# Pairing a minibinder with a strand of SecB

An exposed β-strand poses a two-part chemical problem. Its backbone offers hydrogen bonds that almost any extended peptide could satisfy, so recognition also depends on fitting side chains into the surrounding mix of hydrocarbon and charge. Here the strand belongs to the protein-export protein SecB from an unclassified Candidatus Pelagibacter, and its partner is a 63-residue minibinder. All structures and outcomes described here are computed, not measured.

Target sequence: MEYKIVTKFLKDISFEVPNAETLLLFENDIHKYNLKIDIKSKVIKNKLIQVDTILKFLDETASERKAQVEVTVAAVANIDGDLTDKEKLERTLLVSIPTEIYPYLFEVFSFLIEKSGLPKLKVEKTVDFEKLYQQRNK

Starting binder: GITFDMTITIQLKKDKKTGEWYAPTIDDTSGGVIIIKFTEYDDDDNVVDVEYVYIYLNDDDDQ

This is the structural model for those sequences.
């Protein structure tokens, strides 16, 4: 369904490289880290919906502080359509809006990865959110 | 009202040619999970229903 992004903003950055050992041991530890993408939606008022897209690089199994990079971009969108149309709304919030804002998110995230001192980690400049969403049909 | 959330967790892979670690695309992944959450609210913004869908990215019947 149609929508208009009325504003977008960098909502949060969480960045930590806690010590030199993190960097020195990273090649042995990198397999424990995951790339995680979160999309969270919240109705602000009427047809005004905030969609947060969050890109994370972390080891969720760690009991001690390790490297962590997390970037949140919020898009505030005015939805032009029937909000009771569950399928169309779901695709708008989980595919269309994240696809539009991902380049803005990626610029910040890739800069943080570059400055972290961690060995080269490649993250795609684009994410096919439609293909990810379609996995529900398997 | 209704809302949707999605979480995608992707396992890193190592490029054998370059030695670089990367997050694979959906067609290239050997592991990961997608979680889709649907939440329904009443007129007072109380949650009245929550539903989840779990999709495992390497779950393929290729026998």

The binder's first strand runs along the target's L35 to S41, while its loops and later strands reach the neighbouring helices. Each candidate carries substitutions in the binder and is compared with the template, the best design so far.

## The first strand and its flanks

With A23L, the modelled interface deteriorates. Alanine in this binder loop touches the target's L35, and leucine finds the same partner and nothing more. The contacts do not explain the loss, though the larger side chain may crowd the site. The starting design remains the template.

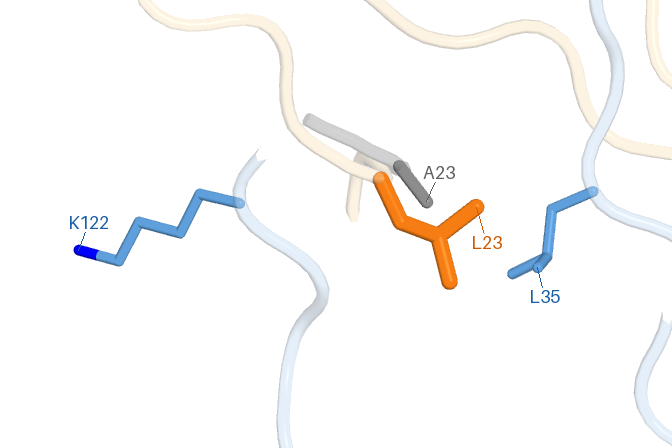
A23L beside target L35 and K122, with the old side chain gray, the new one orange and target residues blue, as in all the close-ups. Here and below, any dashes link polar atoms that lie close in one sampled model; the description keeps to bonds found in a majority of the models.

T3S/I36L improves the modelled interface and becomes the template. Serine only grazes the target's S41, where threonine rested against it, while leucine keeps isoleucine's contacts with target Y133 and R136. Binder F4 gains a backbone-to-backbone hydrogen bond with target S41, although binder I2 leaves target K86. Closer strand pairing may be the benefit, but neither substitution can be credited alone.

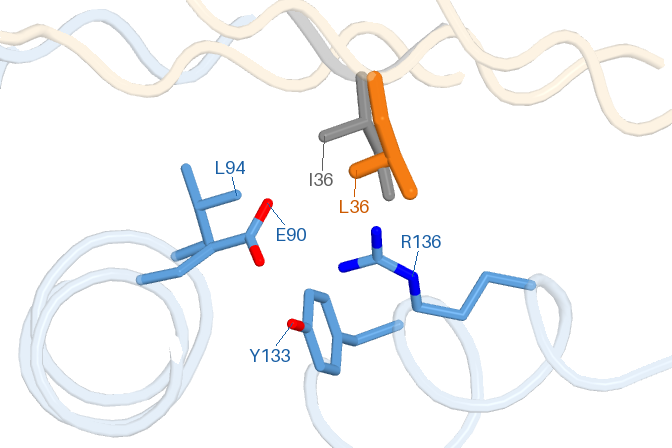
I36L with target E90, L94, Y133 and R136.

D43E leaves the modelled interface essentially unchanged. Neither acid makes steady contact with the target from this binder loop, so the extra methylene has nothing to act on. Aspartate stays.

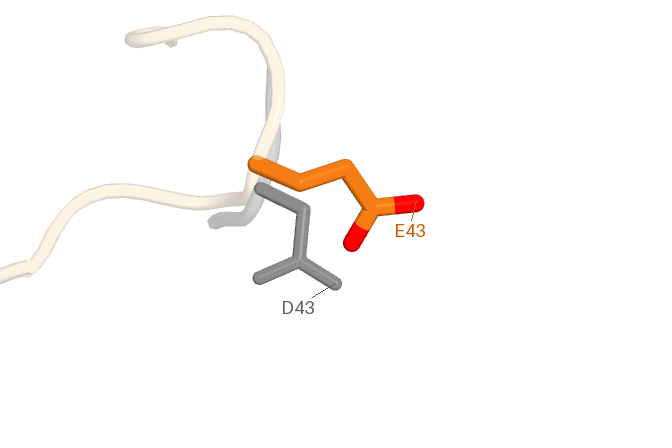
D43E, with no target residue close enough to be drawn.

The next candidate, D5Y, improves the modelled interface. Aspartate lay against the target's K40 and hydrogen-bonded to the backbone of its S41. Tyrosine gives up that bond but keeps K40, whose long hydrocarbon stem suits an aromatic ring.

Nearby, binder F4 gains target L93, binder M6 gains target I39, and binder I2 returns to target K86. Farther off, binder I34 loses target L132 and Q135, and binder L36 loses target Y133. Tyrosine favors β-structure more than aspartate does, so it may seat the strand better. The template now carries T3S/D5Y/I36L.

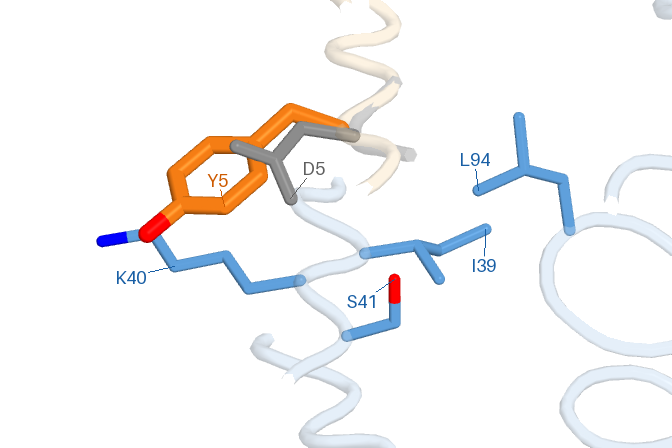
D5Y with target I39, K40, S41 and L94.

## The binder's loops and supporting strands

On this template, D43E again makes no appreciable difference to the modelled interface. Both side chains lack a steady partner, and an added contact between binder D27 and target K131 brings no overall gain.

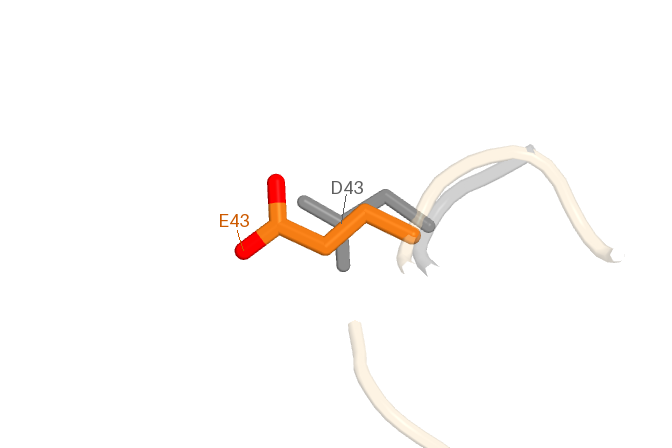
D43E, again with no target residue within drawing range.

The modelled interface holds level with T29N. This exchanges one small polar residue for another at a loop position where neither engages the target steadily. Binder E20 picks up target K120, but the template is retained.

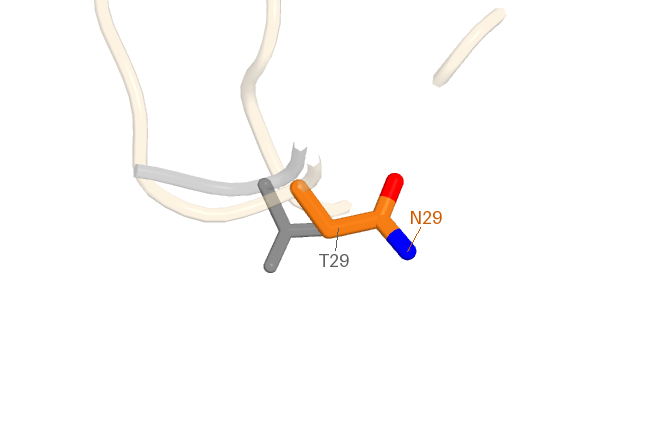
T29N, with no target residue near enough to show.

Combining T29N/T39V also leaves the modelled interface about where it was. Valine replaces threonine's hydroxyl with a methyl on the fourth strand, but neither position has a lasting target contact before or after. Binder Y5 additionally touches target D38, and neither substitution is kept.

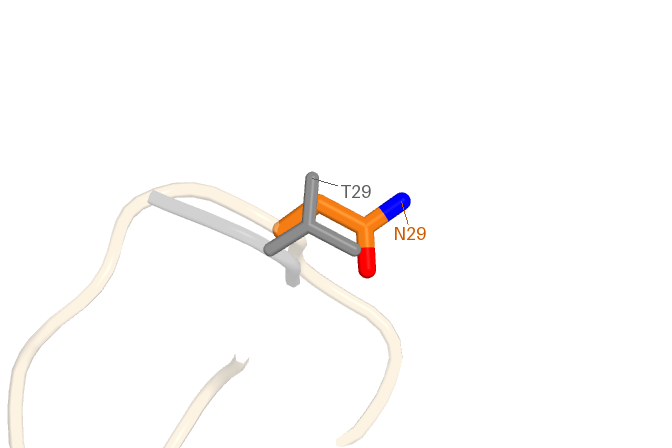
T29N from the paired substitution, with no target residue close enough to appear.

For K13R, the modelled interface is much the same. Arginine preserves the positive charge on the second strand and, like lysine, finds no steady partner. The contact between binder D27 and target K131 reappears, and lysine stays.

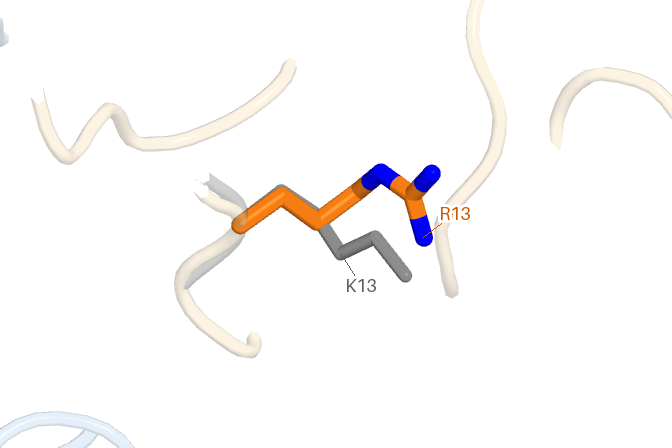
K13R, with no target residue in drawing range.

## The two ends of the paired strand

F4D/W21K makes the modelled interface deteriorate and is set aside. Binder F4 lay among the target's L89, E90, L93 and L94 and hydrogen-bonded through its backbone to target S41. Aspartate loses all of this and puts a negative charge near target E90. Binder M6 also loses target I39 and L132.

At the other end, tryptophan touched target I30 and H31. Lysine keeps I30 and the backbone bond to target K122, adds contacts with target F26, K120 and L121, and forms a salt bridge with target E27. An acid in a largely hydrophobic pocket is chemically suspect, but this pair cannot separate the two effects.

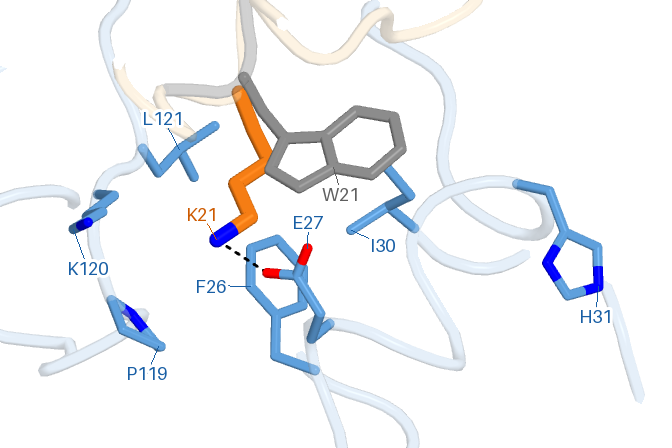
W21K among target F26, E27, I30, H31, P119, K120 and L121.

T39V alone produces no real change in the modelled interface. Neither threonine nor valine holds a target contact, and binder Y5 again reaches target D38 without evident benefit. The template stands.

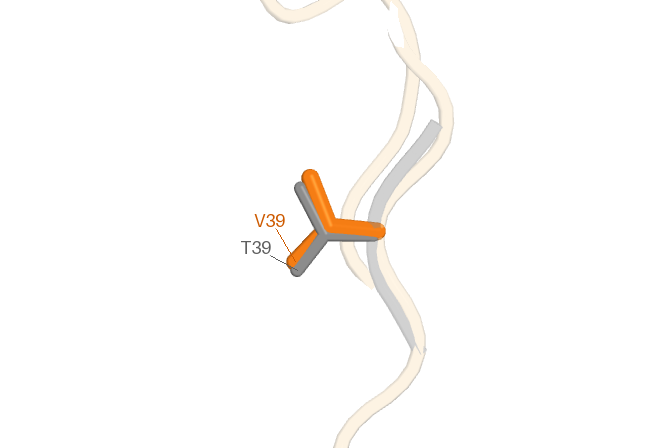
T39V, with no target residue close enough to be drawn.

With W21K/I55L, the modelled interface stays roughly even. Lysine again trades tryptophan's contact with target H31 for a wider set that includes the salt bridge to target E27, here also bonding to the backbone of target P119. Leucine meets target Q135 just as isoleucine did, while binder Y22 and A23 lose their hold on target K122.

Lysine at 21 can therefore be accommodated, at least alongside I55L, which suggests without proving that F4D caused the earlier loss. Neither substitution is carried forward.

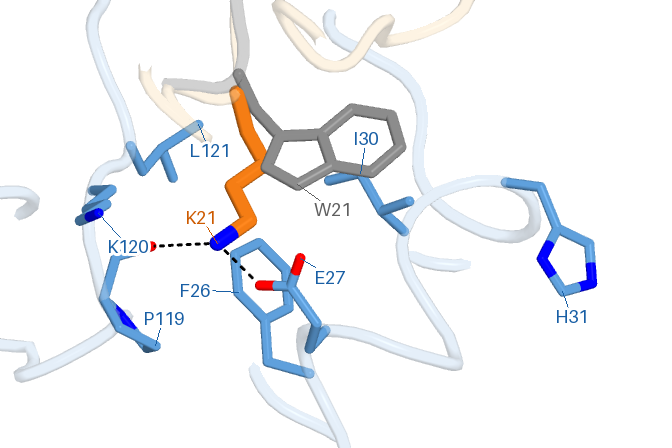
W21K from the pairing with I55L, beside target F26, E27, I30, H31, P119, K120 and L121.

I2L has little effect on the modelled interface. Either isomer rests against the target's K86, so branching seems to matter little near the binder's N-terminus. Isoleucine remains.

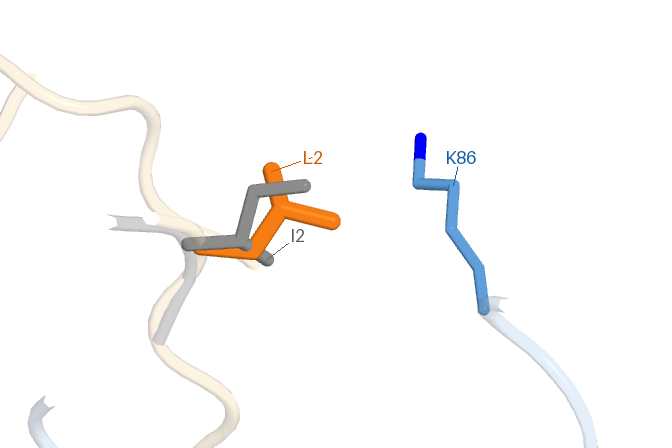
I2L next to target K86.

## Between the target's strand and helices

Under Y5E/M6R, the modelled interface deteriorates sharply, and the binder can no longer be placed with confidence. In the template, Y5 covers target K40, while M6 pairs with the backbone of target I39 and nestles among target I39, L94 and L132. Arginine would bring charge into that nonpolar space, and glutamate would remove the neighbouring ring. Either or both could be responsible, and there are no reliable new contacts to interpret. The template is kept.

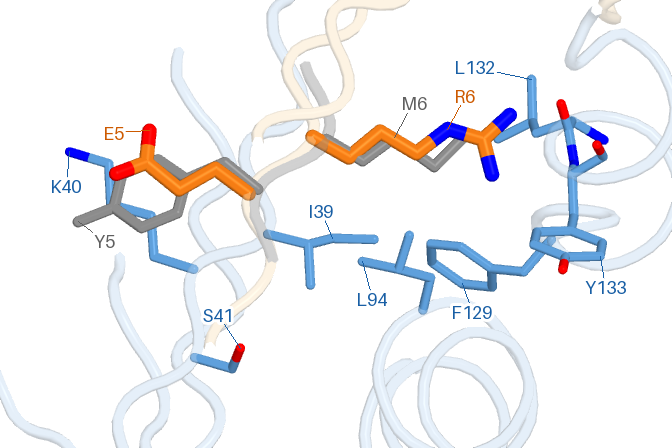
Y5E/M6R with target I39, K40, S41, L94, F129, L132 and Y133.

I10L/A23G leaves the modelled interface broadly as before. Leucine preserves isoleucine's backbone bond and side-chain contact with target L35. Glycine gives up alanine's backbone bond to target K122 and only brushes target L35, K122 and E124, while binder W21 gains a backbone bond to target K120. The loop appears able to adjust to a smaller residue, but the pair is not adopted.

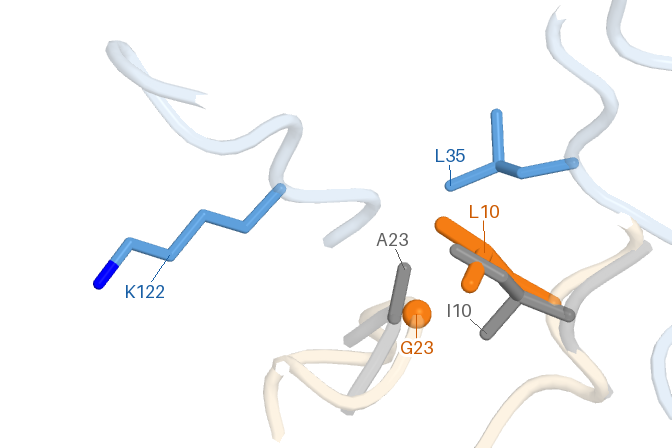
I10L/A23G beside target L35 and K122.

The modelled interface deteriorates with F4I/D27F, which is dropped. Isoleucine retains target E90 and L94 but loses phenylalanine's contacts with L89 and L93, along with the backbone-to-backbone bond to target S41. At binder position 27, a salt bridge to target K131 gives way to a ring lying against target D128 and K131. Binder M6 again loses target I39 and L132. An underfilled pocket, the missing ion pair, or both could account for the result.

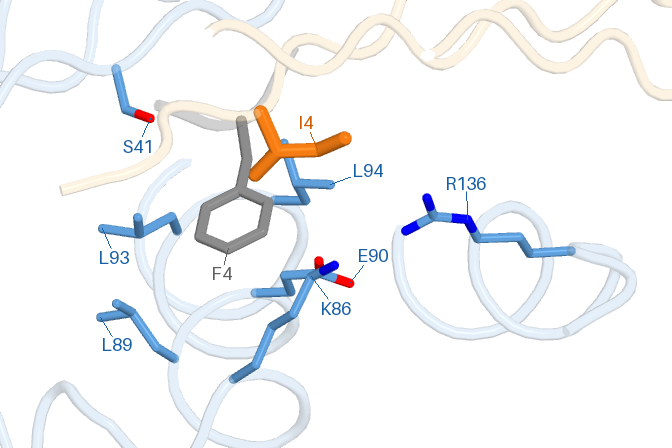
F4I with target S41, K86, L89, E90, L93, L94 and R136.

I8F/I26V causes a large deterioration in the modelled interface. Phenylalanine keeps isoleucine's backbone pairing with target I37 and its contacts with target I37, F129 and L132, and also reaches V127. Valine still meets target K131, L132 and Q135. Yet binder M6 loses target I39 and L132, and binder Y22 loses target K122. The ring might wedge the surfaces apart, or valine might fill its space less well, but the contacts cannot assign the cause. The template keeps both isoleucines.

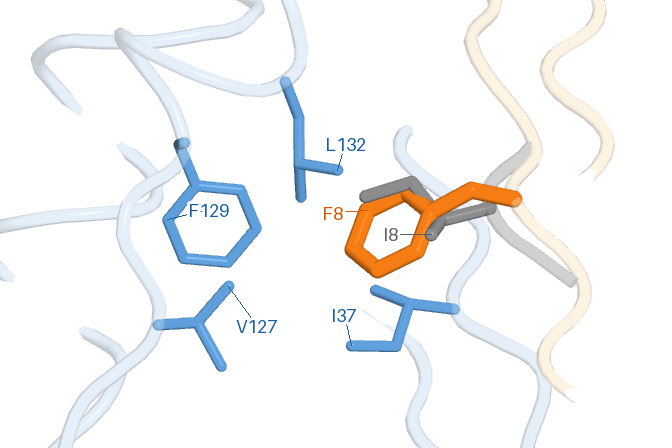
I8F among target I37, V127, F129 and L132.

With L36W, the modelled interface deteriorates markedly. In the template, leucine rests on target L132, whereas tryptophan lies against target R136 instead. Binder M6 also loses target L132, and binder I8 loses its side-chain contacts with target I37 and F129. The indole is probably too bulky here and disturbs the neighbouring core. New polar contacts, including a hydrogen bond from binder Y5 to target D38, do not compensate, and leucine stays.

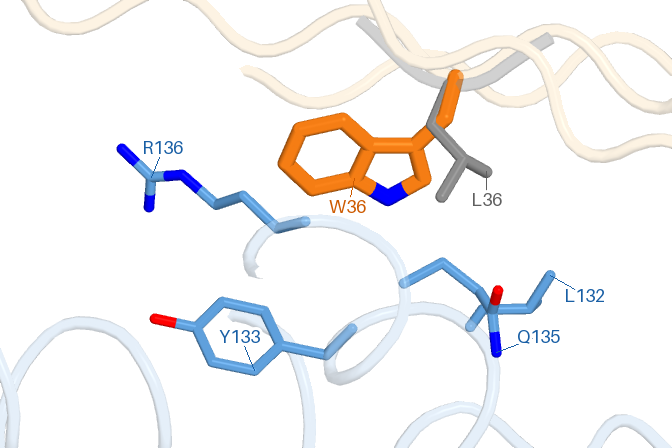
L36W with target L132, Y133, Q135 and R136.

## What this site asks of a binder

The best design overall carries T3S/D5Y/I36L. Its modelled interface is confidently predicted and greatly improved over the start.

Final binder: GISFYMTITIQLKKDKKTGEWYAPTIDDTSGGVIILKFTEYDDDDNVVDVEYVYIYLNDDDDQ

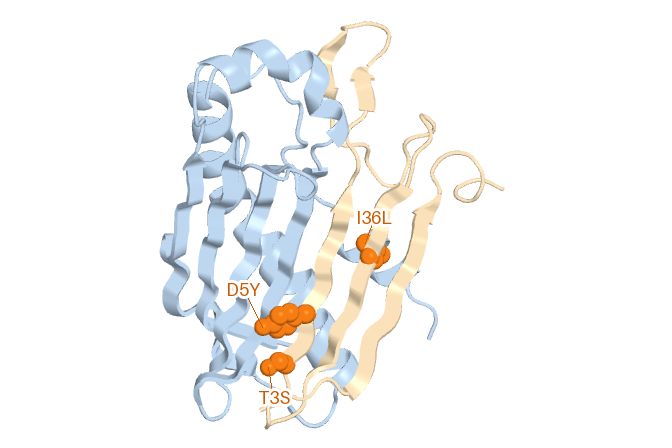
The whole final complex, with the target pale blue, the binder pale orange and side chains that differ from the start as orange spheres.

The predictions favor a binder strand whose backbone at positions 4, 6, 8 and 10 pairs with the target's S41, I39, I37 and L35. Its side chains should be hydrophobic and well fitted: phenylalanine at 4 against target L89, L93 and L94, methionine at 6 between target I39, L94 and L132, isoleucine at 8 against target F129, and isoleucine or leucine at 10. Over target K40, tyrosine at binder position 5 is favored over aspartate.

Around that strand, the models favor leucine at binder position 36, beside target L132, and a small residue at 23. The best design also has serine at 3 and a rim of binder acids, with D27, E40 and D45 meeting target K131, K86 and K42, and D49 and E51 meeting target R136, though none of these was tested individually. Conservative changes at binder positions 2, 13, 29, 39 and 43 offer no clear predicted gain.

The clearest things to avoid are tryptophan at binder position 36 and leucine at 23. The paired substitutions also caution against charge at 4 or 6, a smaller side chain at 4, and added bulk at 8.